# Designing a minibinder for a HIT family protein

The target is a HIT family protein from Priestia megaterium.

Target sequence: MNNCIICNKHIKDNSYNAYENEYIVVSHGPLTSKVKGYFYIEFKRHIESWMELTERELKEYVNMLRSLEEFLTHEIQAERIYTVTISEAVRHLHIHIIPRVKDSQLRGVDLIKQATQQLDLVAANITDKEVIDLVESFKSYIKQKQNKLWGEHK

Starting binder: GRLMKKAEKLAKRLKEEFGEDREVEIKRYPFEDGDDVIAVRIFFDDEGRNARVLLIEKMKSSFRLDANLSEERLAEVVDFLEDFIDEL

Modelled complex:
Amino acid sequence: MNNCIICNKHIKDNSYNAYENEYIVVSHGPLTSKVKGYFYIEFKRHIESWMELTERELKEYVNMLRSLEEFLTHEIQAERIYTVTISEAVRHLHIHIIPRVKDSQLRGVDLIKQATQQLDLVAANITDKEVIDLVESFKSYIKQKQNKLWGEHK
Amino acid sequence: GRLMKKAEKLAKRLKEEFGEDREVEIKRYPFEDGDDVIAVRIFFDDEGRNARVLLIEKMKSSFRLDANLSEERLAEVVDFLEDFIDEL
């Protein structure tokens, strides 16, 4: 096992893990982000840049991003989703999916900095229960969507 | 197609906003399902500081920003995209 914290993280199970397959892991961000609906997408292979993605990995990512955007728009009324990869000390490709909802106090770079915990501008906390409920809703959404695709083939 | 036209428009606007002399790269990733992805990348220096914006077929509200930028430049790029993306 290498020194990559993200590679080592994927070995450990956690309750905020919303989806996993051979290529990607999707999880909700920490409570300290104070942004409900803030998700990560991470590749299981240690990838440091976009040039390293295979066509299959890019396709898996695009499909998941589409699913996340649809889910967040419907489930929490997201009006815009910021999908951001920022230079980090850990060199493992790590994608932040950050929803801006209608009544958000923040937008743009301030919301991104809030979600990624570079600033703390929001007074209200989010709760473990809110996050777990959202994660379980996403699991059900993805399962239903995948079953619908199989049904259409049959 | 329409996604490439959007990419060309974005590339032009990035240069207008951040400097006409800057290198801008457009790369297309065609998929069998017809879900095209186009990356538009603008470079800010010779050391590879850049912003990459990913445009995805049928996703209007998504701007996908892969950035290796100073904090100030990141804020400028995000503000630009926040104002501009609805024009695509």
């Amino acid at each position: 096992m290498n020194n990559c914290i993200i590679c080592n993280k994927h070995i450990k199970d956690n309750s905020y893990n919303a989806y996993e397959n051979e290529y990607i892991v999707v999880s909700h961000g920490p409570l300290t982000s104070k942004v409900k609906g803030y998700f990560y997408i991470e590749f299981k292979r240690h990838i440091e840049s976009w040039m390293e993605l295979t066509e299959r990995e890019l396709k898996e990512y695009v499909n998941m991003l589409r699913s996340l955007e649809e889910f967040l728009t419907h489930e929490i009324q997201a009006e815009r989703i910021y999908t951001v990869t920022i230079s980090e000390a850990v060199r493992h490709l790590h994608i932040h999916i950050i929803p801006r909802v209608k009544d958000s106090q923040l937008r743009g770079v301030d919301l991104i900095k809030q979600a990624t915990q570079q600033l703390d501008l929001v007074a209200a906390n989010i709760t473990d229960k809110e996050v777990i409920d959202l994660v379980e809703s996403f699991k059900s959404y993805i399962k239903q969507k995948q079953n619908k695709l199989w049904g259409e083939h049959k | 197609g329409r996604l490439m036209k959007k990419a060309e428009k974005l590339a032009k606007r990035l240069k207008e906003e951040f400097g006409e002399d800057r290198e801008v790269e457009i790369k297309r990733y065609p998929f069998e399902d017809g879900d095209d992805v186009i990356a538009v990348r603008i470079f800010f220096d010779d050391e590879g500081r850049n912003a990459r914006v990913l445009l995805i077929e049928k996703m209007k509200s998504s701007f996908r920003l892969d950035a290796n930028l100073s904090e100030e430049r990141l804020a400028e790029v995000v503000d630009f995209l926040e104002d501009f993306i609805d024009e695509l």

Every structure and outcome here is a computed prediction, with no binding measurement behind it.

## The pairing strand and its neighbours

What happens when the binder takes two substitutions, Asp33 to Glu in a loop and Arg64 to Leu in strand 4? The modelled interaction gets weaker, so the starting design remains the parent, the best design so far. Glu33 loses the salt bridge to target Lys59, while Leu64 rests against target Leu65 and Thr83 as arginine did. The lost bridge may matter, but this step isolates neither substitution.

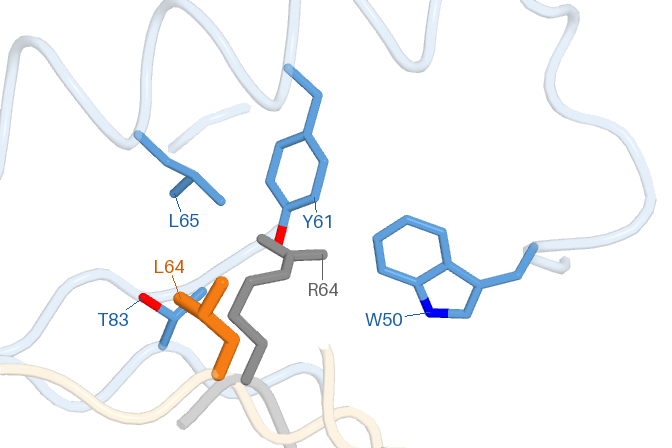
Arg64 to Leu, with the old side chain gray, the new one orange, and target Trp50, Tyr61, Leu65 and Thr83 blue. These views use one predicted model apiece and draw its polar contacts as dashes; the text goes by what most predictions agree on, which may be fewer bonds.

How does the binder fare with Ala67 to Tyr in strand 4 and Asp86 to Trp in helix 2? This pair weakens the modelled interaction. Tyr67 contacts target Ile86 but gives up alanine's backbone hydrogen bonds to target Thr85 and Ser87. Trp86 lies against target Arg80 and Tyr82 without aspartate's salt bridge to that arginine. The new packing apparently cannot repay the polar losses.

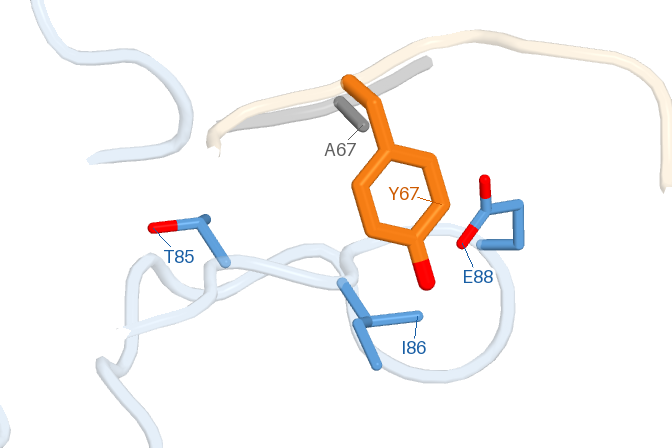
Ala67 to Tyr, beside target Thr85, Ile86 and Glu88.

What about Lys58 to Arg and Ser61 to Asn, in the binder loop before strand 4? The modelled interaction gets stronger, and this variant becomes the parent. Both old residues only grazed the target. Now Arg58 makes a backbone hydrogen bond with target Arg66, and Asn61 bonds with target Arg80 and pairs backbone to backbone with target Ile81, plausibly extending the strand pairing.

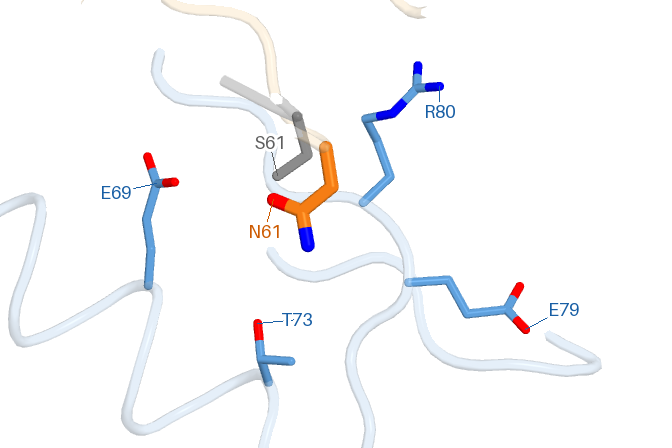
Ser61 to Asn, near target Glu69, Thr73, Glu79 and Arg80.

## Helix 2 and the binder's sheet

What follows from Asn68 to Gln in the binder's strand 4 and Glu82 to Arg in helix 2? The modelled interaction becomes much weaker, with no reliable placement of the binder. In the parent, Asn68 hydrogen-bonds to target Ser87, and Glu82 forms salt bridges with target Arg80, Arg100 and Arg107. That cluster probably repels another arginine, though Gln68 may contribute to the loss.

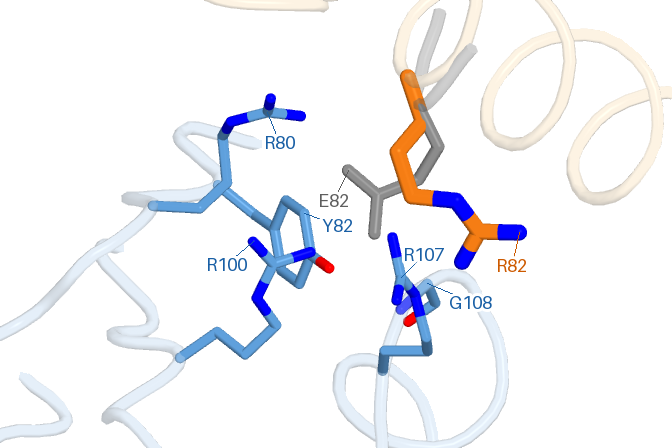
Glu82 to Arg, laid onto the parent's pose among target Arg80, Tyr82, Arg100 and Arg107.

How does the binder respond to Asp35 to Gly in strand 2 and Val78 to Thr in helix 2? Its modelled interaction weakens sharply. Glycine removes the salt bridges to target Lys59 and Arg66. The more polar Thr78 still meets target Gly108 and Val109 but loses target Ile112, so both charge pairing and hydrophobic contact may suffer.

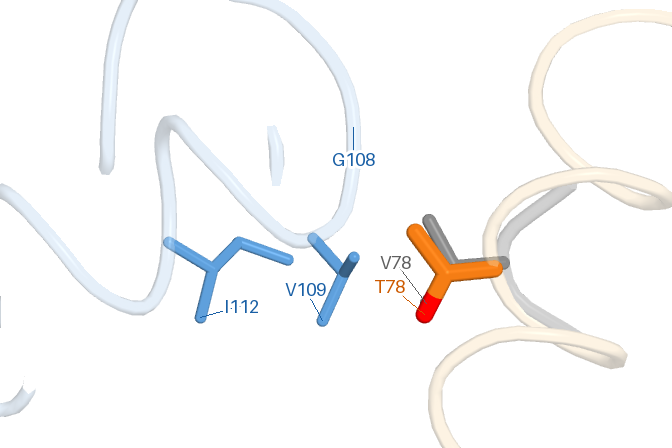
Val78 to Thr, with target Gly108, Val109 and Ile112.

What do Ala67 to Gly in strand 4 and Ile85 to Ser in helix 2 do to the binder? They make the modelled interaction much weaker. The contacts do not explain why: Gly67 keeps the backbone bond to target Thr85, and position 85 only brushes target Arg80 either way. Glycine and serine may support the binder's strand and helix less well.

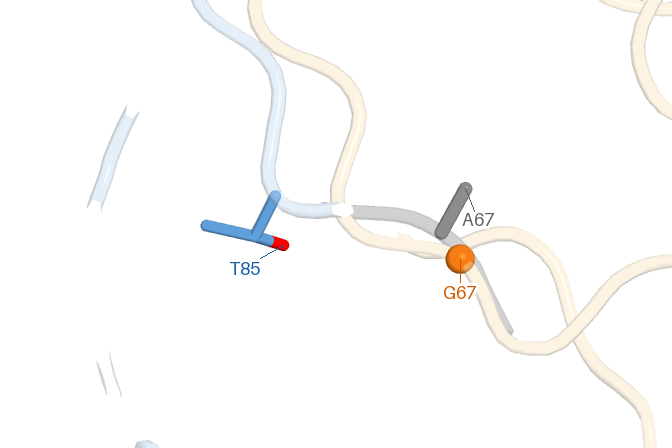
Ala67 to Gly, next to target Thr85.

What if the binder combines Asp35 to Ile in strand 2, Phe63 to Asp in strand 4 and Glu71 to Asp in helix 2? The modelled interaction is far weaker, and the binder's position becomes uncertain. In the parent, Asp35 bridges to target Lys59 and Arg66, and Glu71 to target Lys113. Binder Phe63 lies against target Tyr82 while its backbone pairs with target Ile81 and Thr83. A charge probably suits this aromatic site poorly, but any of the substitutions could be responsible.

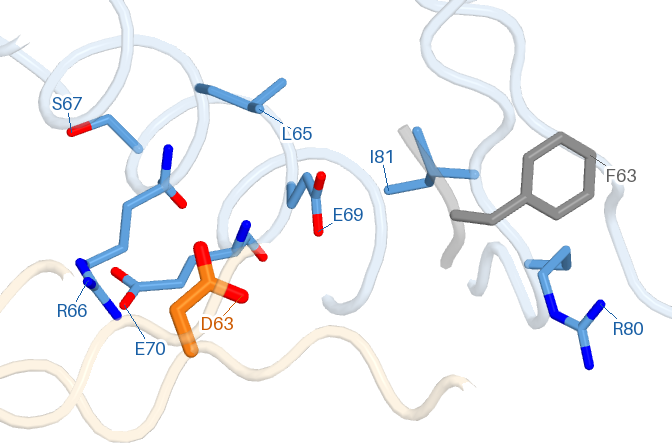
Phe63 to Asp, laid onto the parent's pose near target Leu65, Glu69, Arg80 and Ile81.

Where do Tyr29 to Ile in strand 1, Arg64 to Leu in strand 4 and Asp86 to Tyr in helix 2 take the binder? They strengthen the modelled interaction, and all pass into the new parent. Ile29 largely withdraws from target Leu58. Leu64 keeps its packing against target Leu65 and Thr83 but loses a salt bridge to target Glu69, and Tyr86 trades the bridge to target Arg80 for hydrogen bonding and packing.

The gain may arise elsewhere, as binder Phe31 reaches target Val62, binder Glu32 bridges to target Lys59, and binder Lys60 makes a backbone bond with target Glu69.

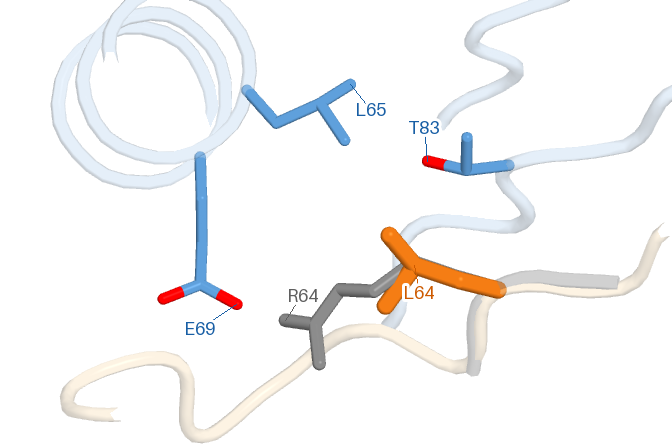
Arg64 to Leu, with target Leu65, Glu69 and Thr83.

What comes of Glu82 to Asp and Tyr86 to Asp, both in the binder's helix 2? The modelled interaction grows stronger, and both are carried forward. Asp82 keeps glutamate's hydrogen bond to target Tyr82 and salt bridge to target Arg100, while adding bridges to target Arg80 and Arg107. Asp86 also recovers its bridge to target Arg80. Together, the short acids seem to fit this positive patch well.

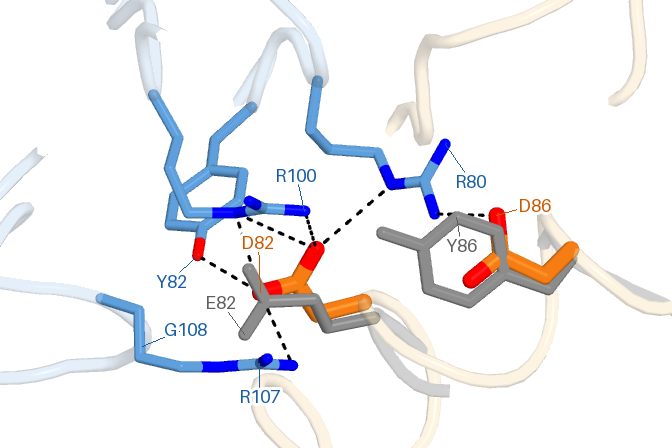
Glu82 to Asp and Tyr86 to Asp, among target Arg80, Tyr82, Arg100 and Arg107.

## Strand 4, the loop before it and the flanking helix

How do Glu57 to Ser in the binder's loop, with Ser62 to Gly and Leu64 to Ser in strand 4, compare with the parent? The modelled interaction gets weaker. Ser57 adds a hydrogen bond to target Arg66, but Gly62 loses serine's side-chain bond to target Glu69 and its contact with target Ile81. Ser64 no longer reaches target Leu65. The smaller side chains probably leave this surface underfilled.

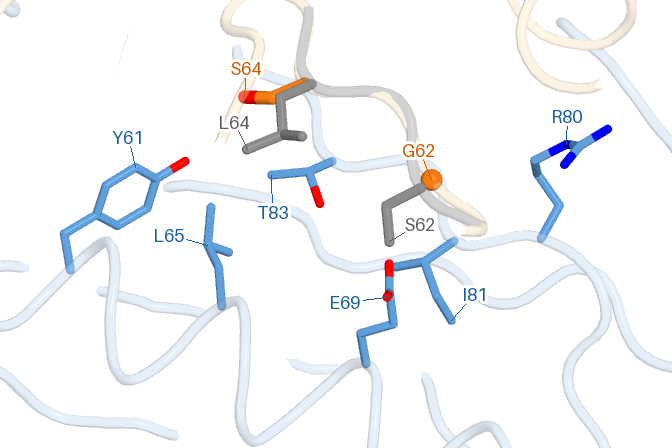
Ser62 to Gly and Leu64 to Ser, facing target Leu65, Glu69, Ile81 and Thr83.

What is the effect of Ala67 to Glu in the binder's strand 4 and Glu71 to Asp in helix 2? A much weaker modelled interaction results. Asp71 preserves the salt bridge to target Lys113, whereas Glu67 loses the backbone bond to target Thr85. Binder Phe31 and Glu32 also lose contact with target Val62 and Lys59 respectively, suggesting a disturbance beyond the strand.

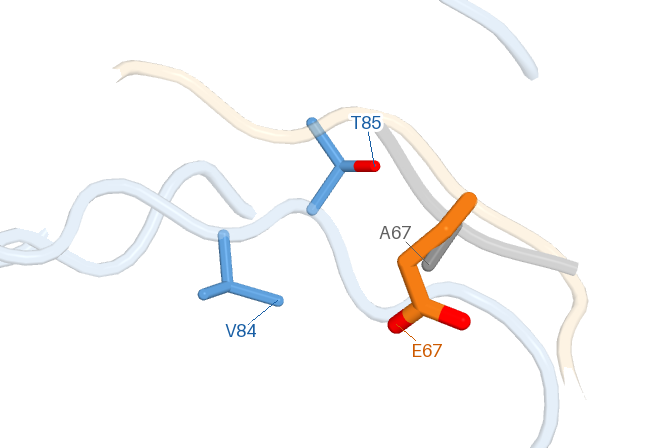
Ala67 to Glu, beside target Val84 and Thr85.

What happens with Met59 to His in the binder's loop and Ser62 to Phe in strand 4? The modelled interaction weakens greatly, and no dependable bound arrangement emerges. The parent's flexible Met59 lies across target Leu65, Arg66 and Glu69, while its small Ser62 bonds to target Glu69 and touches target Ile81. Rigid rings may fit poorly at either site.

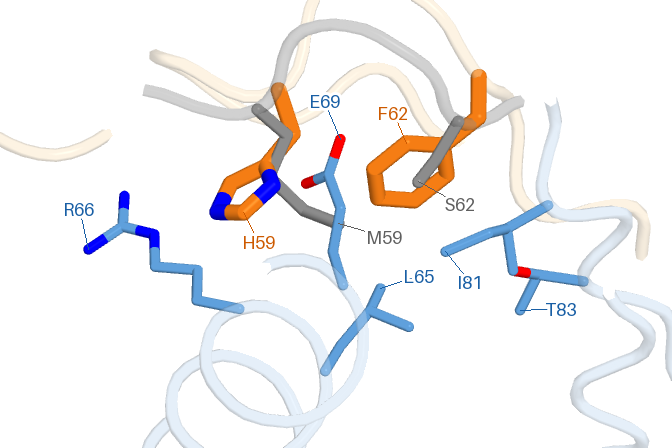
Met59 to His and Ser62 to Phe, with target Leu65, Arg66, Glu69 and Ile81.

And Met59 to Glu in that loop, with Asp83 to Asn in the binder's helix 2? The modelled interaction again gets much weaker. Glu59 makes no lasting contact where methionine packed, perhaps because its charge suits neither target Leu65 nor target Glu69. Neutral Asn83 also forfeits a salt bridge to target Arg107.

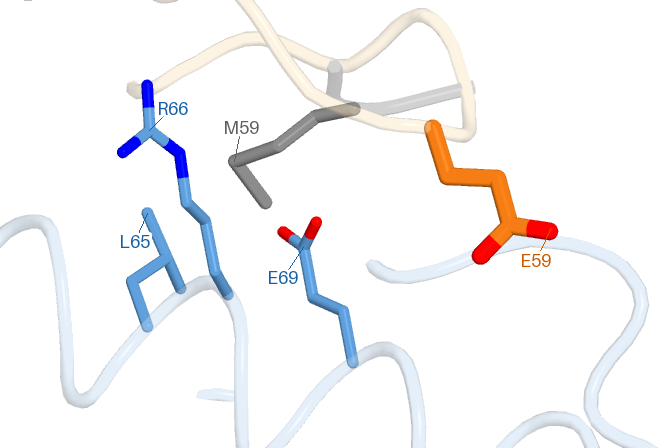
Met59 to Glu, near target Leu65, Arg66 and Glu69.

How does the binder take Leu74 to Pro, Asp82 to Leu and Asp83 to Asn, all in helix 2? Its modelled interaction is far weaker, and it cannot be placed with confidence. The parent's Leu74 contacts target Val109, its Asp82 engages the target's arginine cluster, and its Asp83 bridges to target Arg107. Proline tends to break helices and the other substitutions remove complementary charges, so several causes are plausible.

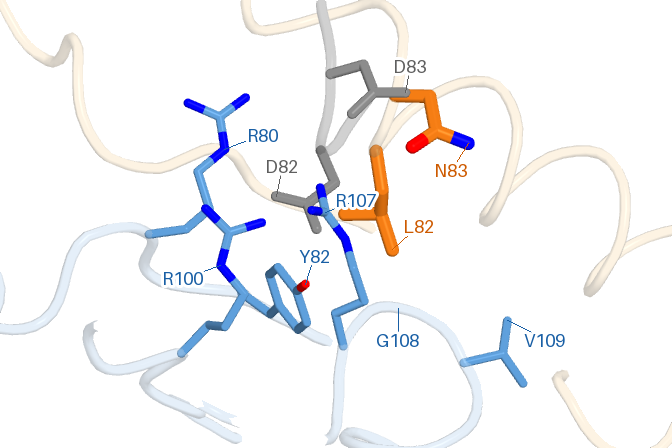
Asp82 to Leu and Asp83 to Asn, with target Arg80, Tyr82, Arg100 and Arg107.

What about Glu57 to Phe in the binder's loop and Leu65 to Asn in its strand 4? This step leaves the modelled interaction much weaker, without a trustworthy pose. In the parent, Glu57 has a backbone bond with target Arg66, and binder Leu65 pairs with target Thr83 and Thr85 while touching target Val84. Asparagine is polar and less suited to strands, which may undermine that pairing.

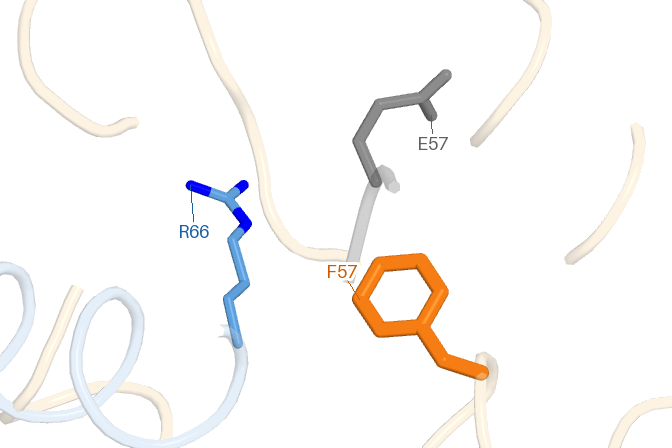
Glu57 to Phe, laid onto the parent's pose beside target Arg66.

What if the binder instead has Lys60 to His in the loop and Leu65 to Gln in strand 4? The modelled interaction weakens steeply. His60 retains the backbone bond with target Glu69. Gln65 finds target Trp50 and Tyr61, but loses the pairing with target Thr83 and Thr85 and the contact with target Val84. A hydrophobic side chain here may help keep the strands aligned.

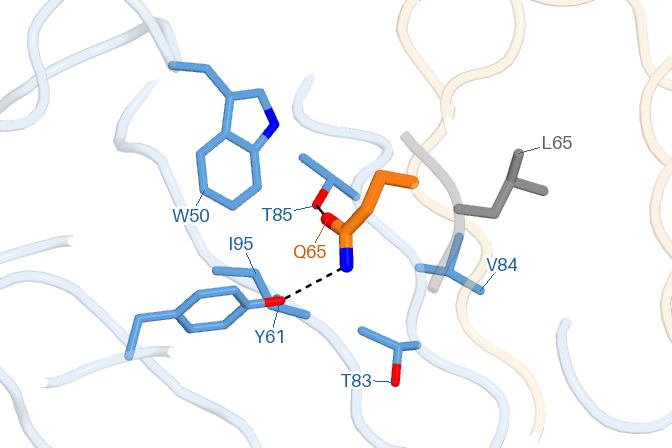
Leu65 to Gln, among target Trp50, Tyr61, Thr83, Val84 and Thr85.

## Strand 3 and the surface around target Trp50

How do Arg52 to Lys in strand 3 and Met59 to Ser in the loop affect the binder? They give a much weaker modelled interaction. Lys52 only skims target Trp50, where arginine packed. Ser59 hydrogen-bonds to target Glu69 but lacks methionine's packing across target Leu65, Arg66 and Glu69, probably a poor exchange.

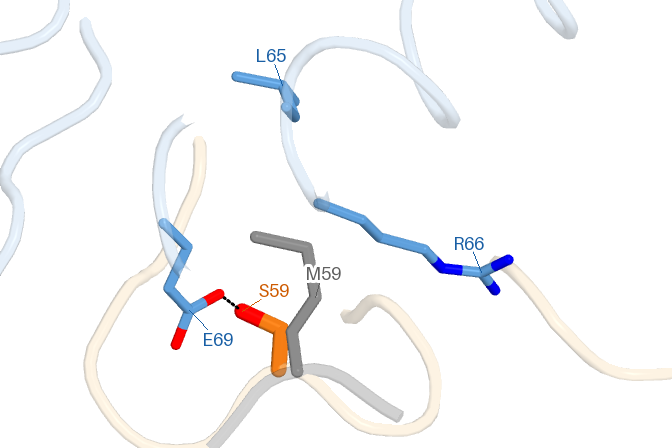
Met59 to Ser, with target Leu65, Arg66 and Glu69.

What results from Arg52 to Trp in the binder's strand 3 and Ile85 to Trp in helix 2? The modelled interaction is essentially unchanged, and the parent stays. Trp52 keeps contact with target Trp50 and adds target Met51, while Trp85 rests on target Arg80 as isoleucine did. The extra bulk seems tolerated without bringing a net benefit.

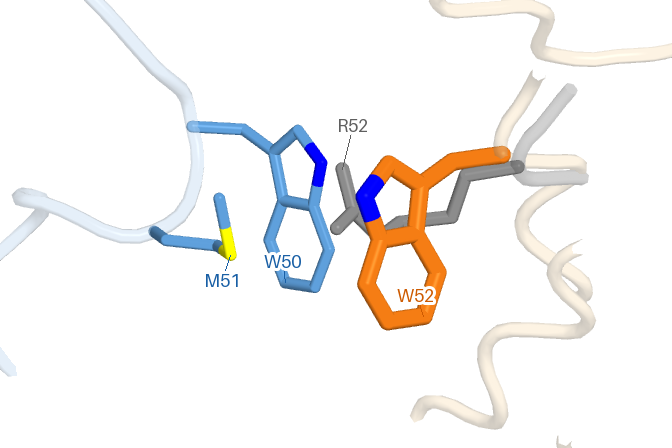
Arg52 to Trp, beside target Trp50 and Met51.

## The whole interface

The best design carries Tyr29 to Ile, Lys58 to Arg, Ser61 to Asn, Arg64 to Leu and Glu82 to Asp, with position 86 back at its original Asp. Its modelled interaction is much stronger than the starting binder's, and its interface is predicted with confidence.

Best design: GRLMKKAEKLAKRLKEEFGEDREVEIKRIPFEDGDDVIAVRIFFDDEGRNARVLLIERMKNSFLLDANLSEERLAEVVDFLDDFIDEL

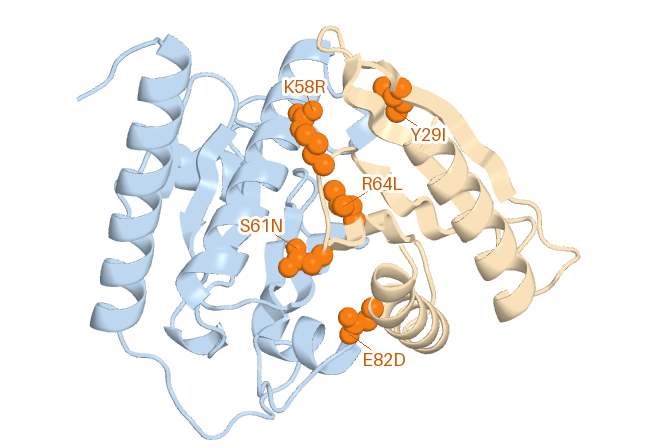
The final complex, with the target pale blue, the binder pale orange and side chains that differ from the start as orange spheres.

The predictions favor a binder whose residues 61 to 67 pair with the backbone of target Ile81, Thr83 and Thr85. The preferred stretch has hydrogen-bonding Asn61 and Ser62, hydrophobic Phe63, Leu64 and Leu65, Asp66 bonded to target Trp50, and a small Ala67. Nearby, binder Met59 lays a flexible nonpolar chain over target Leu65, Arg66 and Glu69.

They also favor acids facing the target's positive charges: binder Asp82, Asp83 and Asp86 at the cluster of target Arg80, Arg100 and Arg107, and binder Glu32, Asp35 and Glu71 at target Lys59, Arg66 and Lys113 respectively. Nonpolar binder Leu74, Ala75 and Val78 cover the patch around target Val109 and Ile112.

Because substitutions always come in groups here, each positional preference is an inference. With that caution, the predictions favor avoiding polar replacements at binder positions 59, 63, 65 and 78, replacement of Ala67, proline within helix 2, and loss of the negative charge at positions 35, 82 and 83.